# Fitting a helical minibinder to a LigA-domain protein

The site on this target posed a problem of mixed chemistry. Its helices and connecting loops set methionines, prolines and branched hydrocarbon side chains alongside histidines and acidic residues. A binder had to cover an uneven, partly oily surface, accommodate the polar groups around it and still hold its own fold.

The target was a gammaproteobacterial protein containing the LigA subunit domain of the extradiol ring-cleavage dioxygenase LigAB, and the sequence used may be just one domain of it. All structures and binding outcomes described here were computed, and none was measured.

Target sequence: MSNYKIDKIVQRIIKETQFREKLLENIDYLKELNLTNEEFNALVKAEPALLSAVGMHPILQMHYMMFRTPEIGIHVSVNDCLAIKNGDYHG

Starting binder, 90 residues: SESVVDVLNRVFQKHPEIFLLLLRAMREAATAPSKRAARAALEELRRQTRRLTRRHVSGEPRAFRIVSAFSDRFIDSLLGYVDRRFPGQN

Structure prediction before any mutation:
Amino acid sequence: MSNYKIDKIVQRIIKETQFREKLLENIDYLKELNLTNEEFNALVKAEPALLSAVGMHPILQMHYMMFRTPEIGIHVSVNDCLAIKNGDYHG
Amino acid sequence: SESVVDVLNRVFQKHPEIFLLLLRAMREAATAPSKRAARAALEELRRQTRRLTRRHVSGEPRAFRIVSAFSDRFIDSLLGYVDRRFPGQN
């Protein structure tokens, strides 16, 4: 199950500093994105069950929760955990 | 063939209990009252994650290696955070 719109929003948070900072300053900016009430509530509450219900892919959920929980996010990199080399899964 | 991210998303969607253990590990790393308590909780969650991964994913060798490697690295990263959160404790 996927939701392209929701996943794209998270990808923008990862890649676009100005977009990320705007949301950090004012989460209500999400209202300007074409979101259903369920999608808006899921992103505001940042709860795994809600994020899954709106179709956010699990890896992007990890990124989004790090974005909403900065004390852990500044010390843990999901992208570093994704850098699985040939030896890691061919050995 | 599927990318690493595609495999992880597929497995975590099919077996959400594995994904939820990793999220619980994140919460334990943030909230445990000491380095020892955090490390114990994280190693227990590693064992549970490995058990569920073997149970549900071992029949698909590439996915098993990817999920196992990602899960171990994620928990290792949380252990690193715990060490920084409690400097001077062992």
């Amino acid at each position: 199950m996927s939701n392209y719109k929701i996943d794209k929003i998270v990808q923008r948070i990862i890649k676009e500093t100005q977009f990320r900072e705007k949301l950090l300053e004012n989460i209500d900016y999400l209202k300007e994105l074409n979101l259903t009430n369920e999608e808006f509530n899921a992103l505001v509450k940042a709860e795994p069950a809600l994020l899954s219900a709106v179709g956010m892919h699990p890896i992007l959920q990890m990124h989004y929760m790090m974005f909403r929980t900065p004390e852990i996010g500044i010390h843990v990199s999901v992208n570093d955990c994704l850098a699985i080399k040939n030896g890691d899964y061919h050995g | 063939s599927e990318s690493v991210v595609d495999v992880l998303n597929r497995v975590f969607q099919k077996h959400p209990e594995i994904f939820l253990l990793l999220l619980r590990a994140m919460r334990e790393a943030a909230t445990a009252p000491s380095k020892r308590a955090a490390r114990a909780a994280l190693e227990e969650l590693r064992r549970q994650t490995r058990r569920l991964t073997r149970r549900h994913v071992s029949g698909e060798p590439r996915a098993f290696r990817i999920v196992s490697a990602f899960s171990d690295r994620f928990i290792d990263s949380l252990l690193g955070y715990v060490d920084r959160r409690f400097p001077g404790q062992n």

The starting binder touched the target through helices 1, 2 and 4. Each variant carried a single replacement and was compared with the template, meaning the best design up to that point. The starting binder was the first template.

## 1. F74->R

With F74->R introduced, predicted binding became far looser. In the template, F74 on binder helix 4 lay against target M62, M66, V76 and C81, but the variant could not be placed on the target with confidence. Arginine's charged tip needs water or polar partners, and this cluster of sulfur and hydrocarbon side chains probably offered neither.

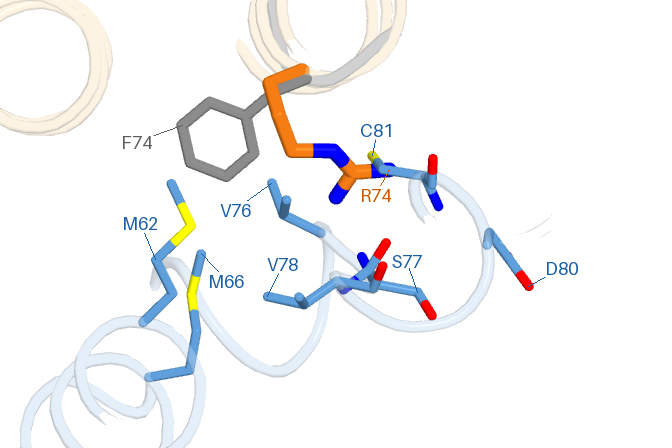
Binder F74->R laid onto the template's pose near target M62, M66, V76 and C81, with the old side chain gray, the new one orange and target residues blue. Each close-up shows one of several predicted models, with close polar atoms joined by dashes; some don't hold up in repeat predictions, and the text doesn't count them.

## 2. L22->D

L22->D gave what was predicted to be a much poorer binder than the template. L22, on binder helix 2, had rested on target M62, and with aspartate no reliable binding arrangement emerged. A short carboxylate is costly to bury beside a methionine. Aspartate also favors helices less than leucine does, so the binder's own structure may have suffered too.

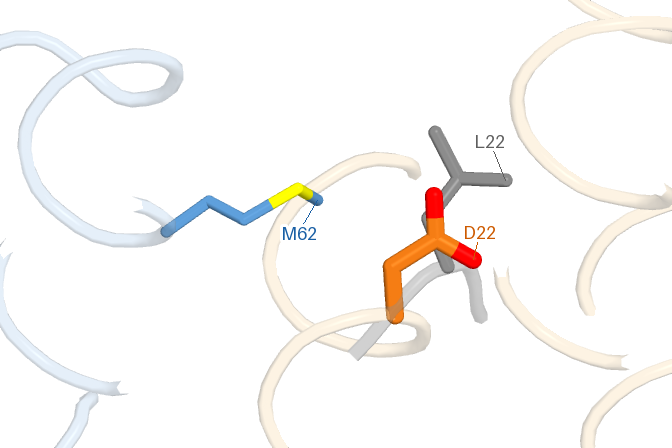
Binder L22->D beside target M62.

## 3. F19->A

The F19->A variant was modelled as binding the target far worse. The ring of F19, also on binder helix 2, had spanned target P58, Q61 and M62, whereas the variant's position on the target was uncertain. Alanine kept the site nonpolar but left only a methyl group, which presumably could not cover the same surface.

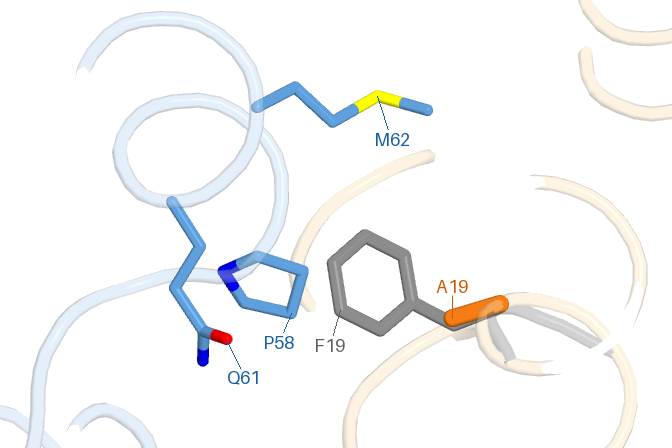
Binder F19->A laid onto the template's pose, with target P58, Q61 and M62.

## 4. A30->P

Predicted binding strength for the A30->P variant was far lower than for the template. Binder A30 had made a small nonpolar contact with target I72, and the proline variant had no well-defined docking position. Proline lacks the backbone hydrogen that helical hydrogen bonding requires, so it may have distorted helix 2 where it met the target.

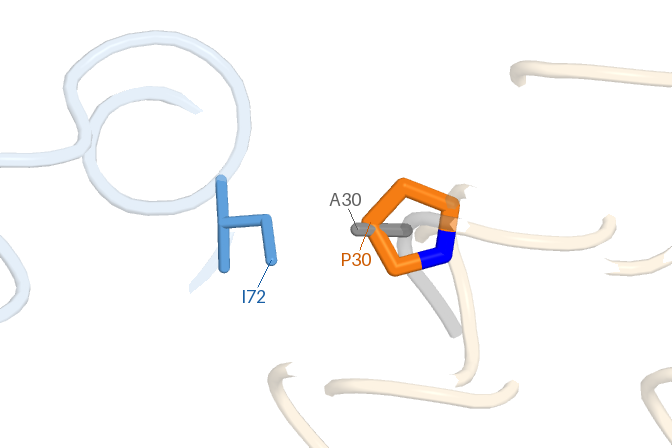
Binder A30->P laid onto the template's pose next to target I72.

## 5. N9->F

Introducing N9->F loosened predicted binding greatly. N9, on binder helix 1, had nestled against target H57, P58 and I59 and formed a hydrogen bond to the I59 backbone. The variant yielded no trustworthy complex. Phenylalanine cannot make that side-chain bond and needs much more room, and either difference could have outweighed the added nonpolar surface.

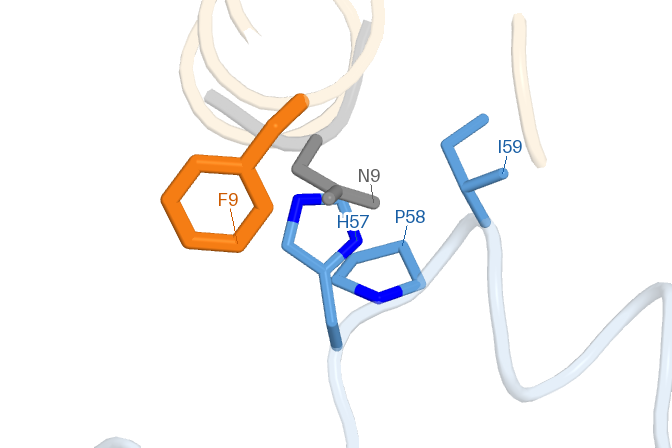
Binder N9->F with target H57, P58 and I59.

## 6. V5->F

V5->F made a far poorer binder than the template, according to the prediction. V5, near the start of binder helix 1, had touched target L82, and the variant's placement was unresolved. Since both side chains are hydrophobic, shape was the likelier cause: the rigid ring may not have fitted a space that suited a compact valine.

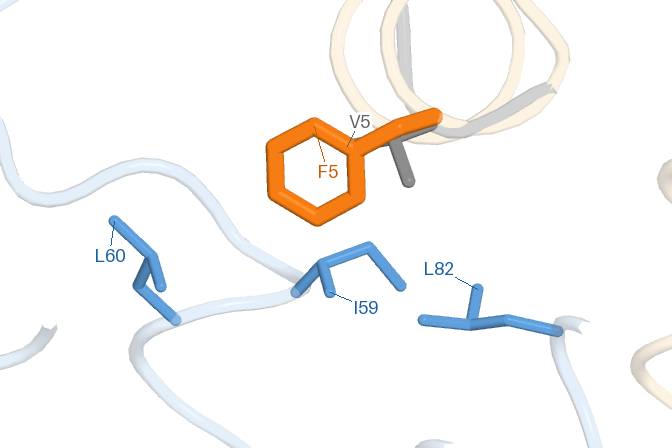
Binder V5->F laid onto the template's pose, with target I59, L60 and L82.

## 7. T49->V

The T49->V variant was predicted to bind the target better. Position 49 lay on binder helix 3, and neither threonine nor valine there made lasting contact with the target. Elsewhere, binder I66 gained a contact with target I84.

Valine has nearly the shape of threonine, with a methyl in place of the hydroxyl, so it may have improved packing within the binder. The contacts alone did not establish a cause. T49->V was carried forward into the template.

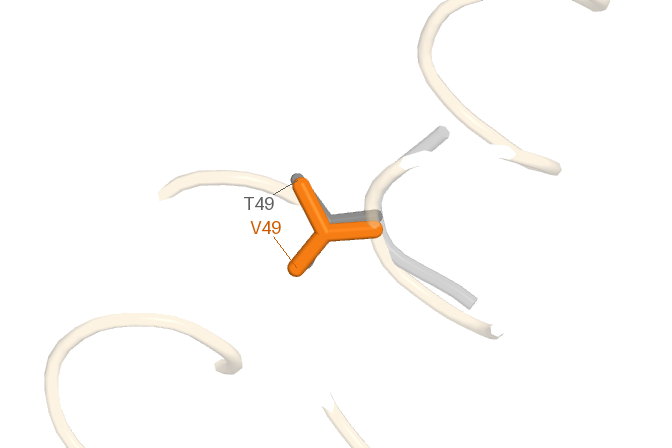
Binder T49->V, with no target residue close enough to be drawn.

## 8. L8->E

Computed binding strength for the L8->E variant fell far below the template's. L8, on binder helix 1, had leaned on target I59. The glutamate instead formed a hydrogen bond to target H63, and the binder shifted.

Binder V5 lost target L82, and binder N9 lost target H57 and P58. On helix 2, binder F19, L23 and M26 picked up target I59, M62 and P48, respectively. The new hydrogen bond and contacts apparently did not repay the disruption along helix 1.

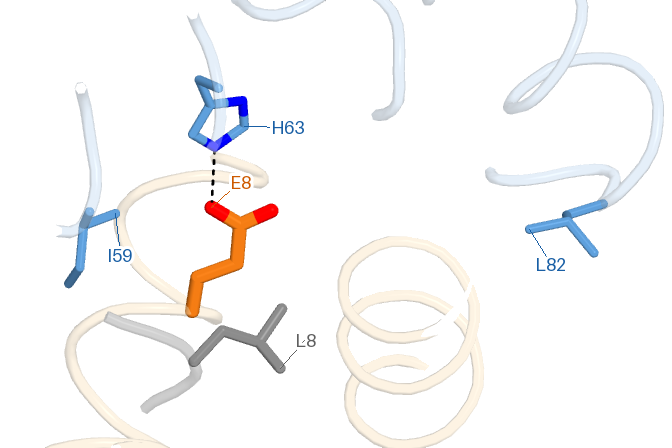
Binder L8->E with target I59, H63 and L82.

## 9. S77->A

With S77->A introduced, predicted binding became tighter. Position 77 on binder helix 4 touched target V76 both before and after the replacement, while binder I66 and A69 lost their contacts with target I84.

The improvement therefore did not come with a longer reach across the target. More plausibly, alanine removed a hydroxyl from beside a hydrocarbon side chain and also favored the helix more than serine did. S77->A joined T49->V in the template.

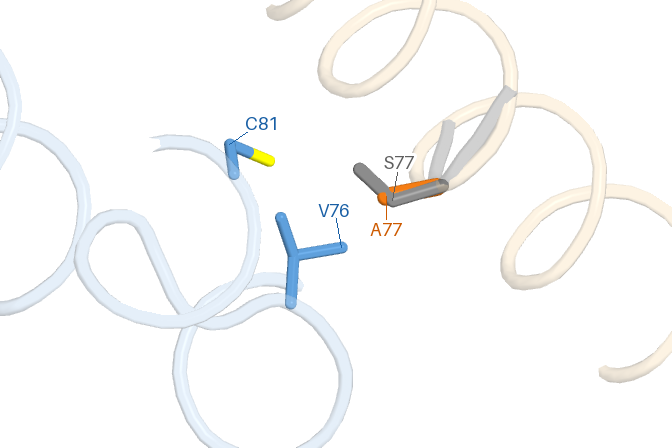
Binder S77->A with target V76 and C81.

## 10. F74->V

F74->V produced a far poorer predicted binder than the template. Binder F74 now sat against target M62, M66 and C81, and with valine there the complex could not be modelled convincingly. Valine is nonpolar, but it is short and branches close to the backbone. Together with the arginine variant, this suggested that the position needed both the reach and the oily face of the ring.

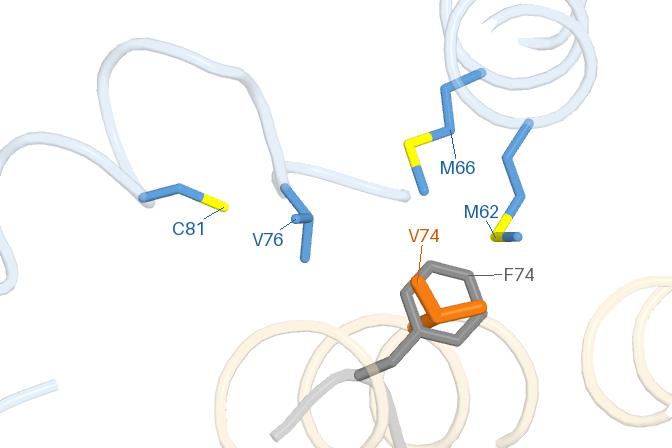
Binder F74->V with target M62, M66, V76 and C81.

## 11. D72->H

The D72->H variant was predicted to bind the target about equally well. Neither side chain at this position on binder helix 4 engaged the target consistently, which may be why removing the negative charge mattered little. Binder I66 and A69 regained target I84, and binder R73 formed a hydrogen bond to the backbone of target D80. These additions brought no clear advantage, and the template kept D72.

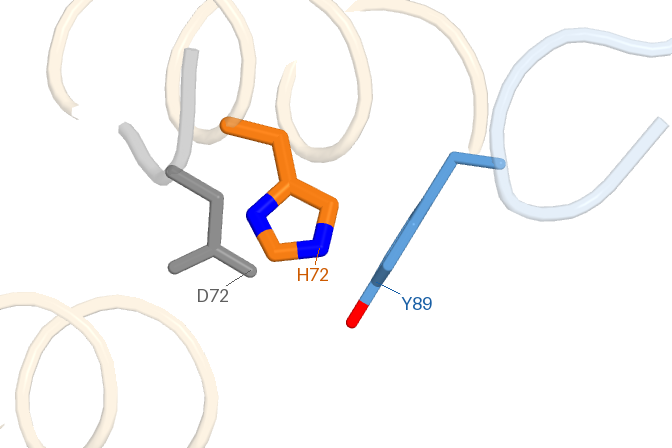
Binder D72->H with target Y89.

## 12. R73->Q

Modelled binding strength for the R73->Q variant was far lower than for the template. R73, on binder helix 4, had lain against target C81, and the glutamine variant found no dependable position on the target.

Glutamine is shorter and uncharged, so it may have lost both arginine's reach and its attraction to nearby acidic residues. R73 had formed a salt bridge with target D88 in the starting design, but that bridge was absent from this template. The contacts thus explained the size of the drop only in part.

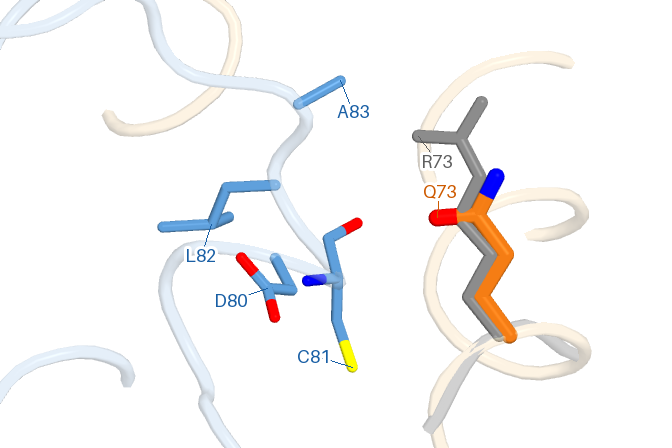
Binder R73->Q laid onto the template's pose, with target D80, C81, L82 and A83.

## 13. A30->D

Introducing A30->D led to far looser predicted binding. Binder A30 had still touched target I72, whereas the variant's binding geometry remained in doubt. Aspartate would have put a negative charge against that isoleucine and near target E71. Like proline, it is also a poorer helix former than alanine, so both results were consistent with a need for a small, nonpolar residue that supports the helix.

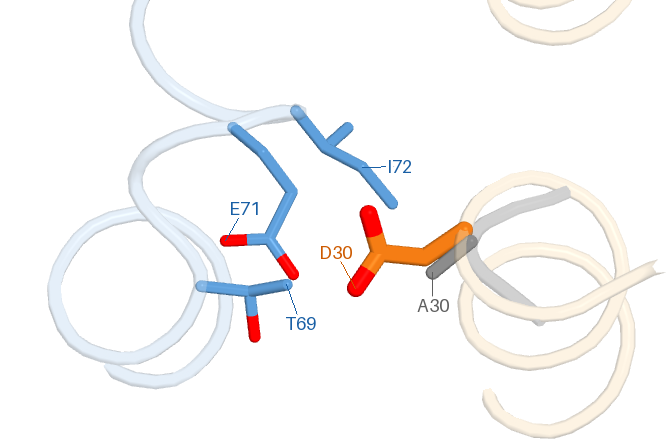
Binder A30->D laid onto the template's pose, with target T69, E71 and I72.

## 14. S3->D

S3->D gave a binder predicted to be on par with the template. Position 3 lay in the loop before binder helix 1 and had no persistent target contact as either serine or aspartate. The carboxylate could presumably stay in water at little cost. The template retained S3.

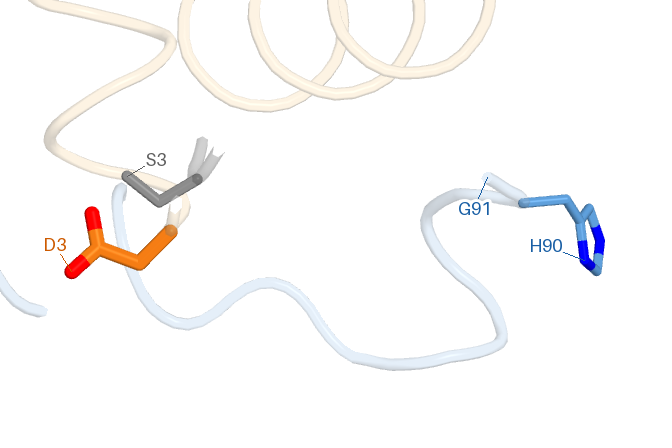
Binder S3->D with target H90 and G91.

## 15. F19->R

The F19->R variant bound the target far worse in the prediction. Where binder F19 had covered target P58, Q61 and M62, arginine kept P58, formed hydrogen bonds to target S52 and Q61, and lost M62.

Binder L22 and L23 gained contact with target M62, and L23 also reached M65, but binder V5 and F70 both lost target I59. As with alanine, the broad nonpolar face was gone, and the new polar bonds seemed unable to substitute for it.

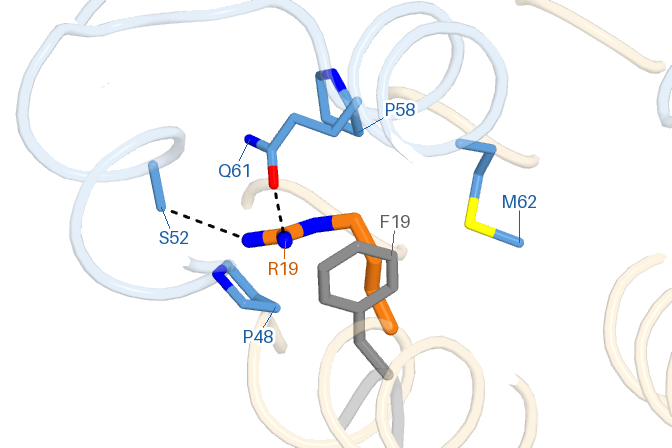
Binder F19->R with target P48, S52, P58, Q61 and M62.

## 16. Y81->W

Predicted binding strength for the Y81->W variant was lower than for the template. Y81, on binder helix 4, had rested against target E71, I72 and H75. Tryptophan kept all of these and added a hydrogen bond to the E71 backbone, yet binder L20 lost its contact with target P48. The larger ring may have nudged the binder at the expense of packing elsewhere, though the local contacts did not explain the decline. Y81 stayed in the template.

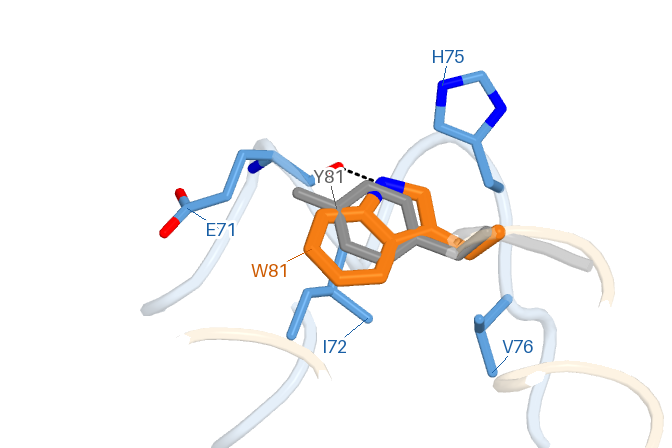
Binder Y81->W with target E71, I72, H75 and V76.

## 17. F19->L

With F19->L introduced, predicted binding became looser. Leucine at binder position 19 preserved the contacts with target P58 and M62 but no longer reached Q61. Binder L22 gained target M62, and binder L23 gained M62 and M65, while binder F70 lost target I59.

The penalty was milder than with alanine or arginine. This suggested that nonpolar bulk did part of the job, and that the flat ring fitted the surface more completely. The template kept F19.

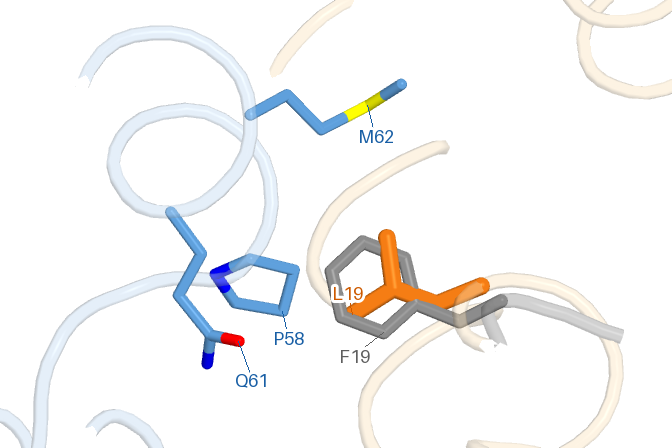
Binder F19->L with target P58, Q61 and M62.

## The resulting design

The best design overall carried T49->V and S77->A. It was predicted to bind far better than the starting binder, and its interface was modelled with confidence.

Final sequence: SESVVDVLNRVFQKHPEIFLLLLRAMREAATAPSKRAARAALEELRRQVRRLTRRHVSGEPRAFRIVSAFSDRFIDALLGYVDRRFPGQN

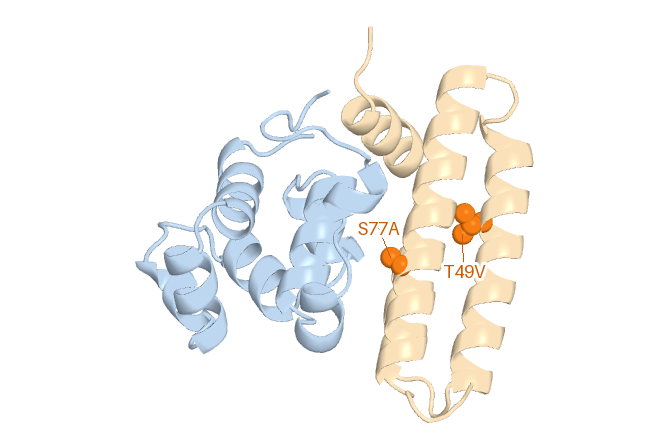
The whole final complex, with the target pale blue, the binder pale orange and the side chains that differ from the start as orange spheres.

## What the predictions favored at this site

The predictions favored aromatic cover around target M62. Binder F19 spanned target P58, Q61 and M62, and binder F74 covered target M62, M66 and C81. Both did better than the smaller or charged side chains tried. Binder F70 and F12 extended this cover to target I59, binder M26 met target M65 and M66, and binder R84 hydrogen-bonded to target H75, but these positions were not varied.

On binder helix 1, the preferred side chains were a compact valine at 5 against target I59 and L82, a leucine at 8 against I59, and an asparagine at 9 bonding to the I59 backbone. Alanine was favored at binder 30 and 77, facing target I72 and V76. Arginine was preferred to glutamine at binder 73, and tyrosine to tryptophan at 81. Away from the interface, valine was favored at binder 49, while 3 and 72 tolerated the polar replacements tried.

The predictions argued against charge at binder 8, 19, 22, 30 and 74, proline at 30, and bulky rings at 5 and 9. They also argued against trading nonpolar fit for a hydrogen bond: new bonds at binder 8, 19 and 81 each came with lost packing elsewhere and weaker predicted binding.